# A helical minibinder against a Weeksellaceae thioredoxin domain

A tryptophan on a surface loop is the most distinctive residue of this site on the target, a thioredoxin domain-containing protein from Weeksellaceae. Around it lie a helix with both hydrophobic and polar side chains, and a pair of lysines. The binder has 63 residues and meets the site with its second and third helices.

Target sequence: MKNLLFTILFIFPFFGFSQELYQVKTITNYQKLLEDLEKDSANVIYSLNKSELDSIVKQSTKKYTLIHNFAVWCAPCVEGLPEFLKLRGELSHNIQFLLLTTDKDKSIYLTNAQNDFVEKYHVNYPTFNISDKYAKGKKKKYHNFVQLLIPNHKDYGMGISILIRNEDNKVVYASTYNETKDEILGKIKLFIN

Starting binder sequence: MSEEKLERAFRELVEIVEDFKEKGDLDPEKVADALEELLEKNYPDAGRPAVKFAVDLMQEFGR

Here is the predicted structure of the unmutated complex.
């Protein structure tokens, strides 16, 4: 029975596709992206790099861009997310809200996040995932991206909030892990006023 | 994925989390990476139930 191994090799790839993992999309149309963010009219996760973020900031009609980091495997992030989603609604006239994950571009966690956005959080607008170009690992690419936006920013973990003034593309606030959720929300509201 | 295989995946996911707890290693990213590696390498046919269970463990671990 020398051919049994040969038969097994042809079967295994077929049985490995019991669940399709979500694959991030590439931004190809900024006007449509901004319309989908305004109208809550798409459920898609885009890969995001610095150049693409700069383009979103430049083309936005809002005064500010608020980046908020999230991961399904981060319990404090999960606890805090509903209040940041509420803030998006309250400040929608003034802020371009970018919900930002740091999972592998194709992974079980990104797939779960996409499902939870639709079913648990009712996030029916585009969200973003830090591009794998910044590093292979979740932690390293997260910190590489944050350091690119805010050189030498310290004392932060998952769940960072970063506020960008769109007119000059300057970071005007970035949270630290020494701030409570209420302090972070309050500071964002103060800057927006 | 068979019911028996899914139950084995659940048990192994729990064992990983309990091992991190026993060692006092409370870094959620390390635990998340270990759970992800288990499912990708040993349970590539894991469906939504196994992924959801791993996520639920991470959210419980972080409390």
């Amino acid at each position: 029975m020398k051919n049994l191994l040969f038969t097994i090799l042809f079967i295994f790839p077929f049985f490995g596709f019991s669940q399709e993992l979500y694959q991030v999309k590439t931004i190809t149309n900024y006007q449509k992206l901004l319309e989908d963010l305004e109208k809550d009219s798409a459920n898609v996760i885009y890969s995001l790099n610095k150049s693409e973020l700069d383009s979103i900031v430049k083309q936005s009609t809002k005064k500010y861009t608020l980046i908020h980091n999230f991961a399904v495997w981060c319990a404090p992030c999960v606890e805090g997310l509903p209040e940041f989603l509420k803030l998006r609604g309250e400040l929608s006239h003034n802020i371009q809200f970018l919900l930002l994950t740091t999972d592998k571009d194709k992974s079980i966690y990104l797939t779960n996040a996409q499902n939870d956005f639709v079913e648990k959080y009712h996030v029916n607008y585009p969200t973003f995932n830090i591009s794998d170009k910044y590093a292979k690992g979740k932690k390293k690419k997260y910190h590489n991206f944050v350091q690119l936006l805010i050189p030498n920013h310290k004392d932060y973990g998952m769940g960072i909030s970063i506020l960008i003034r769109n007119e000059d593309n300057k970071v005007v606030y970035a949270s630290t892990y020494n701030e409570t959720k209420d302090e972070i929300l309050g500071k964002i509201k103060l800057f927006i006023n | 994925m068979s019911e028996e295989k899914l139950e084995r995946a659940f048990r192994e996911l729990v064992e990983i989390v309990e091992d991190f707890k026993e060692k006092g290693d409370l870094d959620p990213e390390k635990v998340a990476d270990a759970l992800e590696e288990l499912l990708e390498k040993n349970y590539p046919d894991a469906g939504r139930p196994a992924v959801k269970f791993a996520v639920d463990l991470m959210q419980e671990f972080g409390r």

All structures and effects here come from computed models and comparisons between them, and none is measured. Each trial is compared with the parent sequence, meaning the best design up to that point.

## Along the target helix that carries Ile108

Trial 1. Val55Ile is annotated as reducing predicted affinity. Binder Val55, on helix 3, rests against target Val72, Tyr109 and Asn112, and isoleucine touches the same three residues. The contacts alone do not explain the loss, though the extra methyl group may crowd a space that valine already fills. Val55 stays.

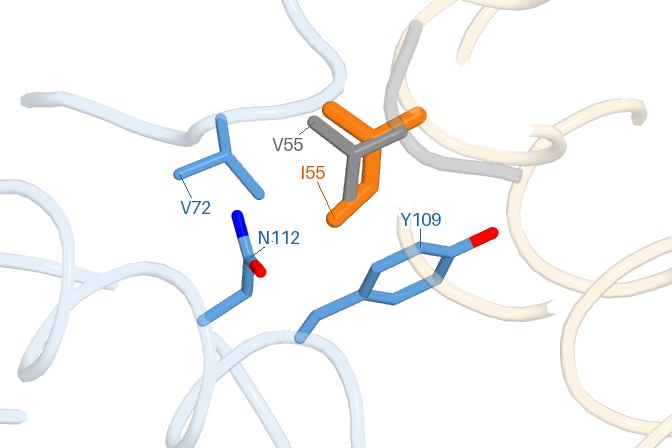
Val55Ile, with the old side chain in gray, the new one in orange, and target Val72, Tyr109 and Asn112 in blue. Only one of the repeated predictions is pictured each time, with dashes for its possible hydrogen bonds; only those that persist from model to model count as bonds in the text.

Trial 2. When introduced into this binder, Glu40Ile/Lys52Asn improves predicted binding. On helix 2, position 40 gives up a salt bridge with target Lys104 for hydrophobic contact with target Leu21. On helix 3, Lys52 only grazes target Asn112, whereas the shorter asparagine forms a hydrogen bond with it.

Elsewhere, binder Glu36 gains contact with target Ser107 and a hydrogen bond to the backbone of target Ile108, and binder Glu29 gains one to the backbone of target Lys138. Either substitution, or both, could account for the improvement. The pair enters the parent sequence.

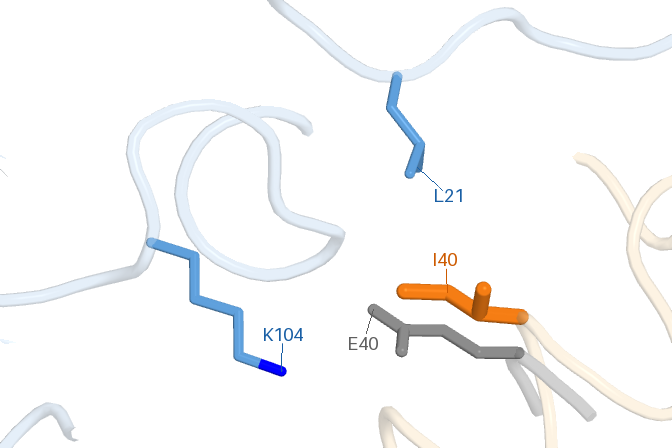
Glu40Ile, shown with target Leu21 and Lys104.

Trial 3. The predicted change in binding for Val51Leu is essentially none. Valine at this helix 3 position contacts target Ile108, and leucine also reaches Thr111 and Asn112. Touching more of the target helix is apparently not enough by itself, and the parent sequence keeps valine.

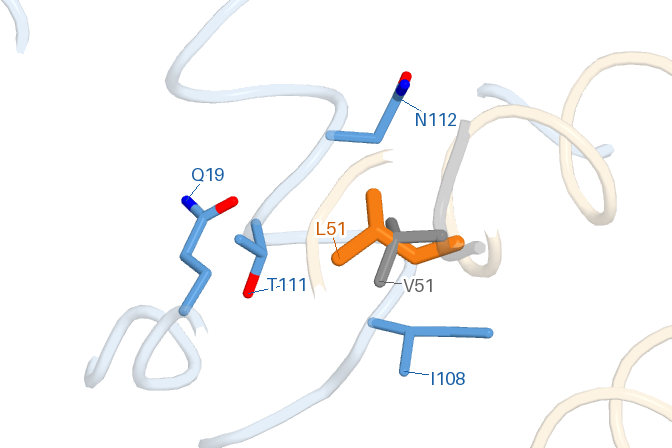
Val51Leu, shown with target Gln19, Ile108, Thr111 and Asn112.

## The acidic face of helix 2 and the loop after it

Trial 4. Glu29Arg/Asp45Glu is annotated as strongly reducing predicted affinity. In the parent sequence, Glu29 lies against target Trp73, Lys138 and Lys139 and hydrogen-bonds to the backbone of both lysines, while binder loop residue Asp45 just brushes target Ser18. The variant cannot be placed reliably on the target, so its contacts are unknown. An arginine beside two lysines plausibly brings charge repulsion, but the loop substitution may also contribute. Neither is kept.

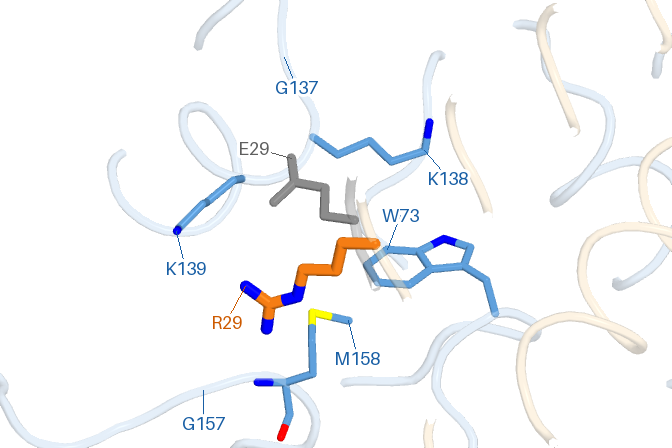
Glu29Arg, overlaid on the parent pose near target Trp73, Gly137, Lys138 and Lys139.

Trial 5. Introducing Glu29Asp/Glu36Gln is predicted to impair binding severely. Binder Glu36 normally lies along target Ser107, Ile108 and Tyr109, hydrogen-bonds to the Ile108 backbone and forms a salt bridge with target Lys138. No dependable bound arrangement emerges for the variant. Glutamine lacks the charge for that bridge, and aspartate at 29 may be too short to reach the target backbone, but the two effects cannot be separated. Both glutamates stay.

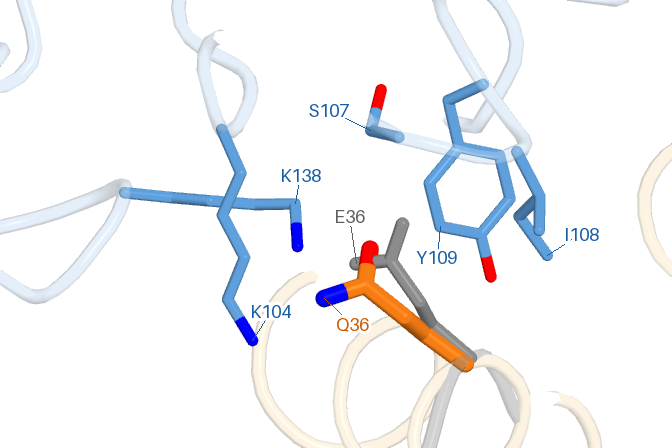
Glu36Gln, overlaid on the parent pose near target Lys104, Ser107, Ile108, Tyr109 and Lys138.

Trial 6. For Pro44Ala/Gly47Asp, the computed change in binding is a large decrease. Both positions lie in the binder loop between helices 2 and 3, where Pro44 skims target Ser18 and Gly47 skims target Gln19. Such slight contacts do not explain why the variant's placement becomes uncertain. Proline restricts the backbone and glycine permits unusual turns, so a change in loop shape is a reasonable guess. The pair is dropped.

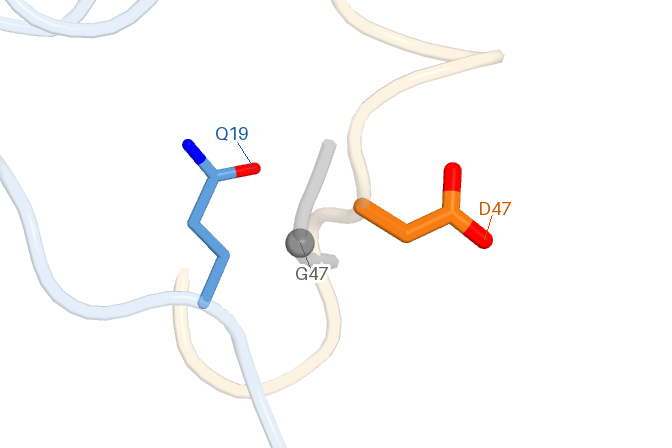
Gly47Asp, overlaid on the parent pose beside target Gln19.

## Both binder helices around target Ile108

Trial 7. Val51Ile is annotated as enhancing predicted affinity. Isoleucine keeps the contact with target Ile108 and adds Thr111. Two binder neighbours also engage target Asp116, Arg48 through a salt bridge and Asn52 through a hydrogen bond.

Leucine reaches Thr111 too, without benefit, so shape seems to matter more than size. Isoleucine retains valine's branch next to the backbone while adding a carbon, which may seat helix 3 better for those polar contacts. Ile51 joins Ile40 and Asn52 in the parent sequence.

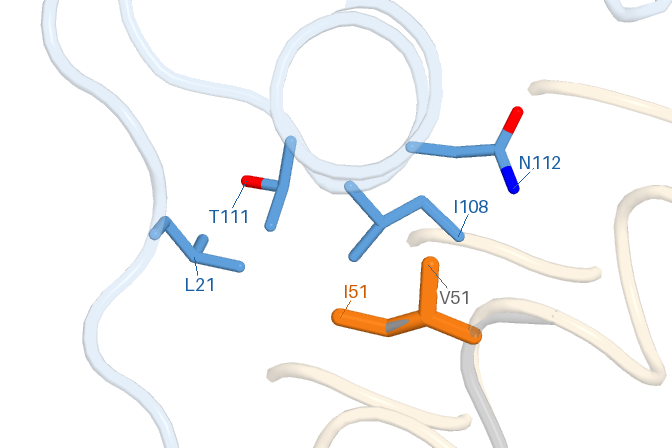
Val51Ile, with the previous binder overlaid on the new pose near target Leu21, Ile108, Thr111 and Asn112.

Trial 8. In this binder, Glu36Gln/Leu57Glu greatly impairs predicted binding. The modelled complex is too uncertain to read. Position 36 again loses the charge that pairs with target Lys138. Binder Leu57, on helix 3, has no consistent target contact, so a glutamate there might instead disturb the binder's own packing. Glu36Gln is now common to two large losses, which casts suspicion on it without isolating it. The parent sequence is unchanged.

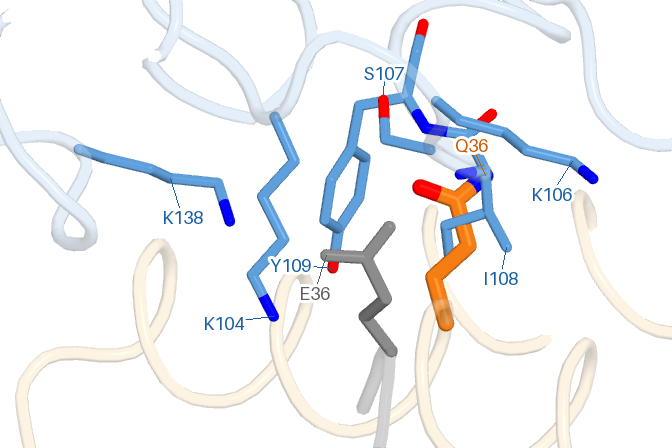
Glu36Gln, superposed on the parent pose with target Lys104, Ser107, Ile108, Tyr109 and Lys138.

## The binder loop near target Phe17

Trial 9. The expected change in binding for Asp45Arg is a steep decrease. Binder Asp45 makes only glancing contact with target Phe17, yet this single substitution leaves no trustworthy binding mode. The contacts offer no explanation, although aspartate may help set the loop's conformation. Since position 45 can matter alone, the loss in trial 4 cannot simply be assigned to Glu29Arg. Asp45 stays.

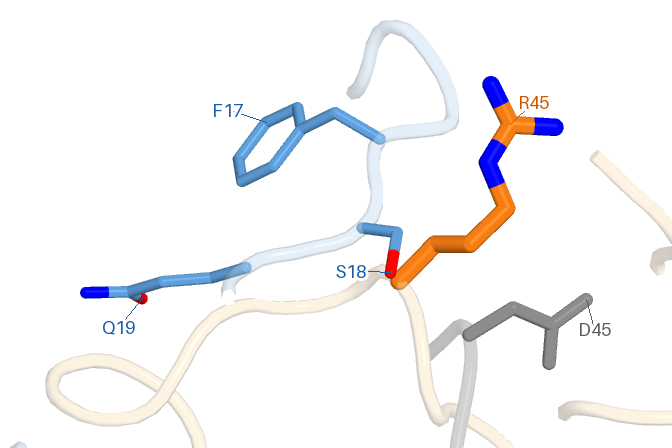
Asp45Arg, overlaid on the parent pose near target Phe17, Ser18 and Gln19.

## The helical faces and the scaffold behind them

Trial 10. Ala32Ile is annotated as sharply reducing predicted affinity. Binder Ala32, on helix 2, sits against target Trp73 and Tyr109, and its backbone hydrogen-bonds to Tyr109. Isoleucine preserves these contacts and adds target Lys138.

The losses appear elsewhere: binder Glu29 leaves target Trp73, binder Ile51 leaves target Thr111, and the salt bridge from binder Arg48 to target Asp116 breaks. The larger side chain probably acts as a wedge that shifts both helices. Alanine is retained.

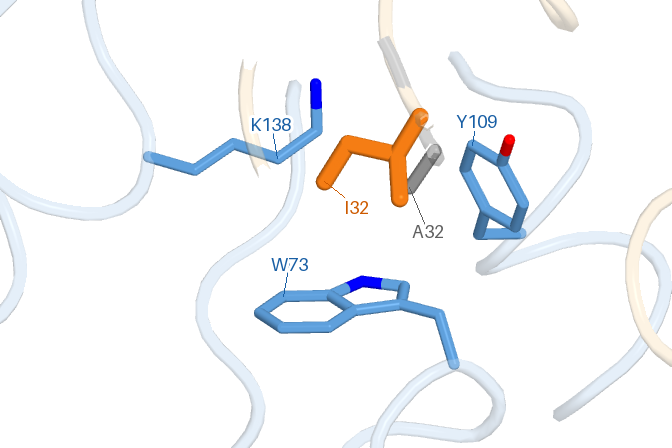
Ala32Ile, shown with target Trp73, Tyr109 and Lys138.

Trial 11. When introduced into the parent sequence, Asn52Trp has little effect on predicted binding. The hydrogen bonds to target Asn112 and Asp116 give way to packing against target Thr111, Asn112 and Asn115. Binder Arg48 also loses its bridge to Asp116, and binder Ile51 its contact with Thr111. The broad indole ring seems roughly to repay what is lost, and Asn52 stays.

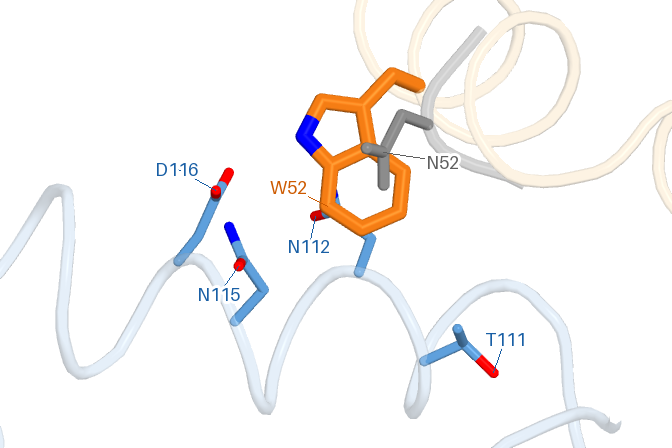
Asn52Trp, shown with target Thr111, Asn112, Asn115 and Asp116.

Trial 12. For binder Phe10Met, the modelled change in binding is negligible. Neither side chain at this helix 1 position makes lasting contact with the target, and one large hydrophobic residue can presumably stand in for another here. The substitution is not carried forward.

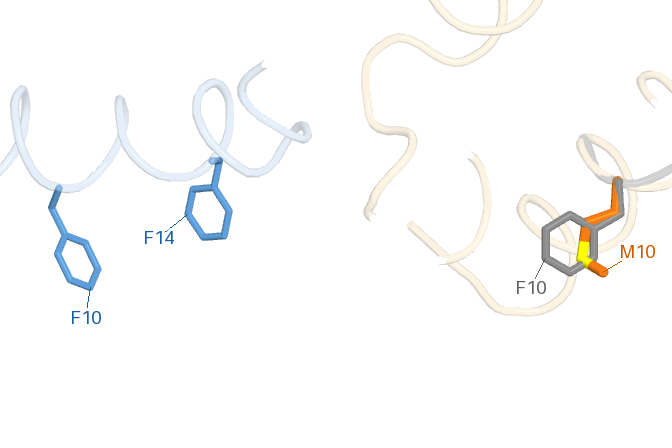
Binder Phe10Met, shown with the target's own Phe10 and Phe14.

## The start of helix 2, the loop and helix 3

Trial 13. Pro28Tyr/Asp45Ser is annotated as greatly reducing predicted affinity. Binder Pro28, early in helix 2, rests on target Trp73, while Asp45 hardly meets target Phe17. The variant has no well-defined position on the target. Tyrosine may be too bulky beside the tryptophan, but the sensitive loop aspartate changes as well, so the cause remains open. Both substitutions are discarded.

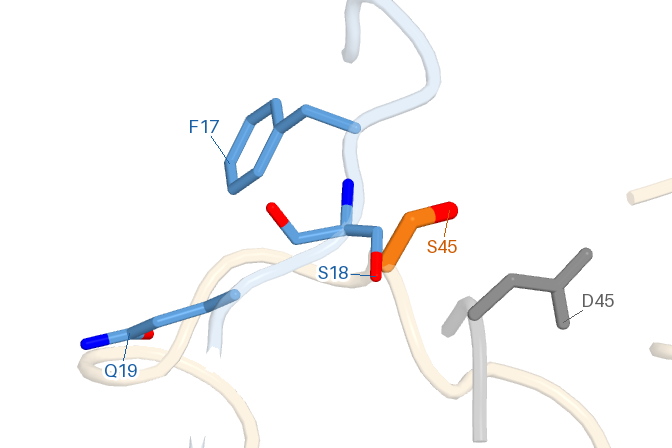
Asp45Ser, overlaid on the parent pose near target Phe17, Ser18 and Gln19.

Trial 14. Introducing Asp45Glu/Ile51Ala is expected to weaken binding severely. No reliable complex is obtained. Alanine is probably too short to replace the contacts of binder Ile51 with target Ile108 and Thr111. Glutamate conserves the charge at binder position 45, but it also appears in the large loss of trial 4 and cannot be assumed harmless. Neither is kept.

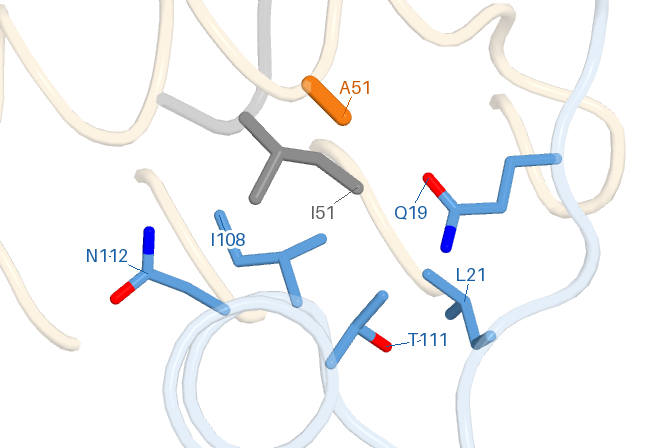
Ile51Ala, overlaid on the parent pose near target Leu21, Ile108, Thr111 and Asn112.

Trial 15. The predicted change in binding for Pro28Gly is a large decrease. Glycine removes the ring that lies against target Trp73, and the binder's placement becomes uncertain. Proline offers a compact nonpolar surface to the indole and stiffens the start of a helix, so lost packing and added flexibility are both plausible causes. Pro28 stays.

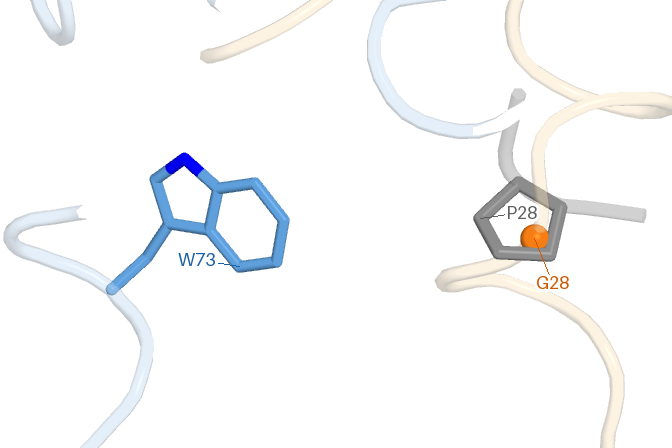
Pro28Gly, shown with target Trp73.

Trial 16. Glu29Gln is annotated as strongly reducing predicted affinity. In the parent sequence, Glu29 contacts target Trp73, Lys138 and Lys139 and hydrogen-bonds to the Lys139 backbone, whereas the variant yields no dependable contacts. Glutamine has nearly the same size and can still form hydrogen bonds, which points to the negative charge as important beside these lysines. The aspartate variant of trial 5 keeps that charge and also fares badly, but it is shorter and carries a second substitution. Glu29 stays.

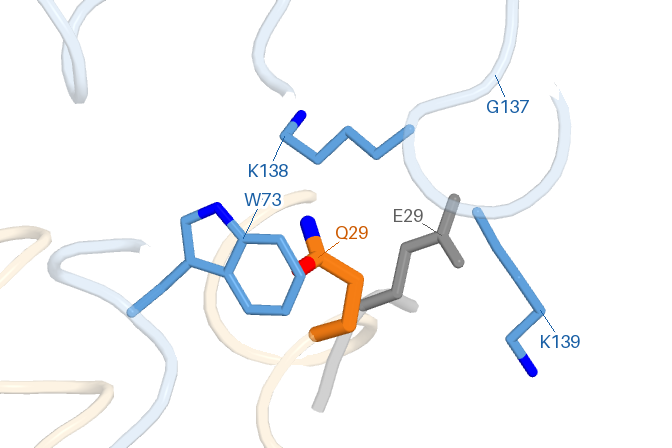
Glu29Gln, overlaid on the parent pose near target Trp73, Gly137, Lys138 and Lys139.

## The interface as a whole

The best design is Glu40Ile/Val51Ile/Lys52Asn, built from trials 2 and 7. It is predicted to bind better than the starting binder, and its interface is modelled with confidence.

Final binder sequence: MSEEKLERAFRELVEIVEDFKEKGDLDPEKVADALEELLIKNYPDAGRPAINFAVDLMQEFGR

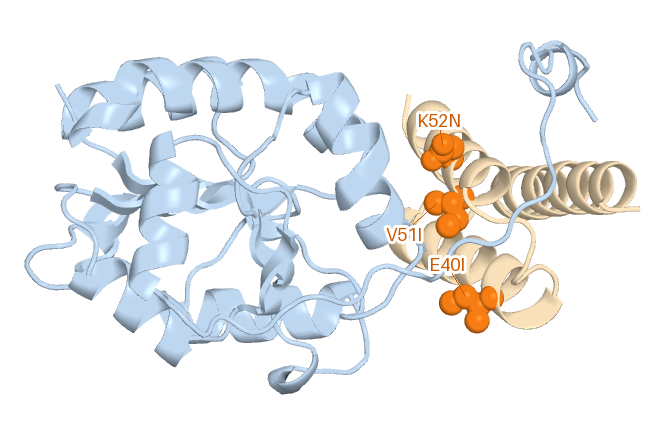
The whole final complex, with the target in pale blue, the binder in pale orange and the side chains that differ from the start as orange spheres.

Around target Trp73 and Tyr109, the predictions favor a close nonpolar fit, with proline at binder position 28, a small alanine at 32 and valine at 55. Beside target Lys138 and Lys139 they favor acidic side chains, most clearly Glu29 and probably Glu36. Binder Asp27 and Asp33 add salt bridges to those lysines, Met58 covers Trp73, and Gln59 hydrogen-bonds to the backbone of target Val72, although none of these four is varied.

Along the target helix from Ile108 to Asp116, the models prefer isoleucine at binder position 51, with Arg48 and Asn52 as polar partners for Asp116. Tryptophan does about as well at 52. A hydrophobic Ile40 facing target Leu21 is favored in combination with Asn52.

The predictions argue against extra bulk at 32 or 55, a neutral amide at 29 and glycine at 28. They also favor leaving the binder loop at Pro44, Asp45 and Gly47 intact, since every variant that alters it fares far worse despite its slight contact with the target.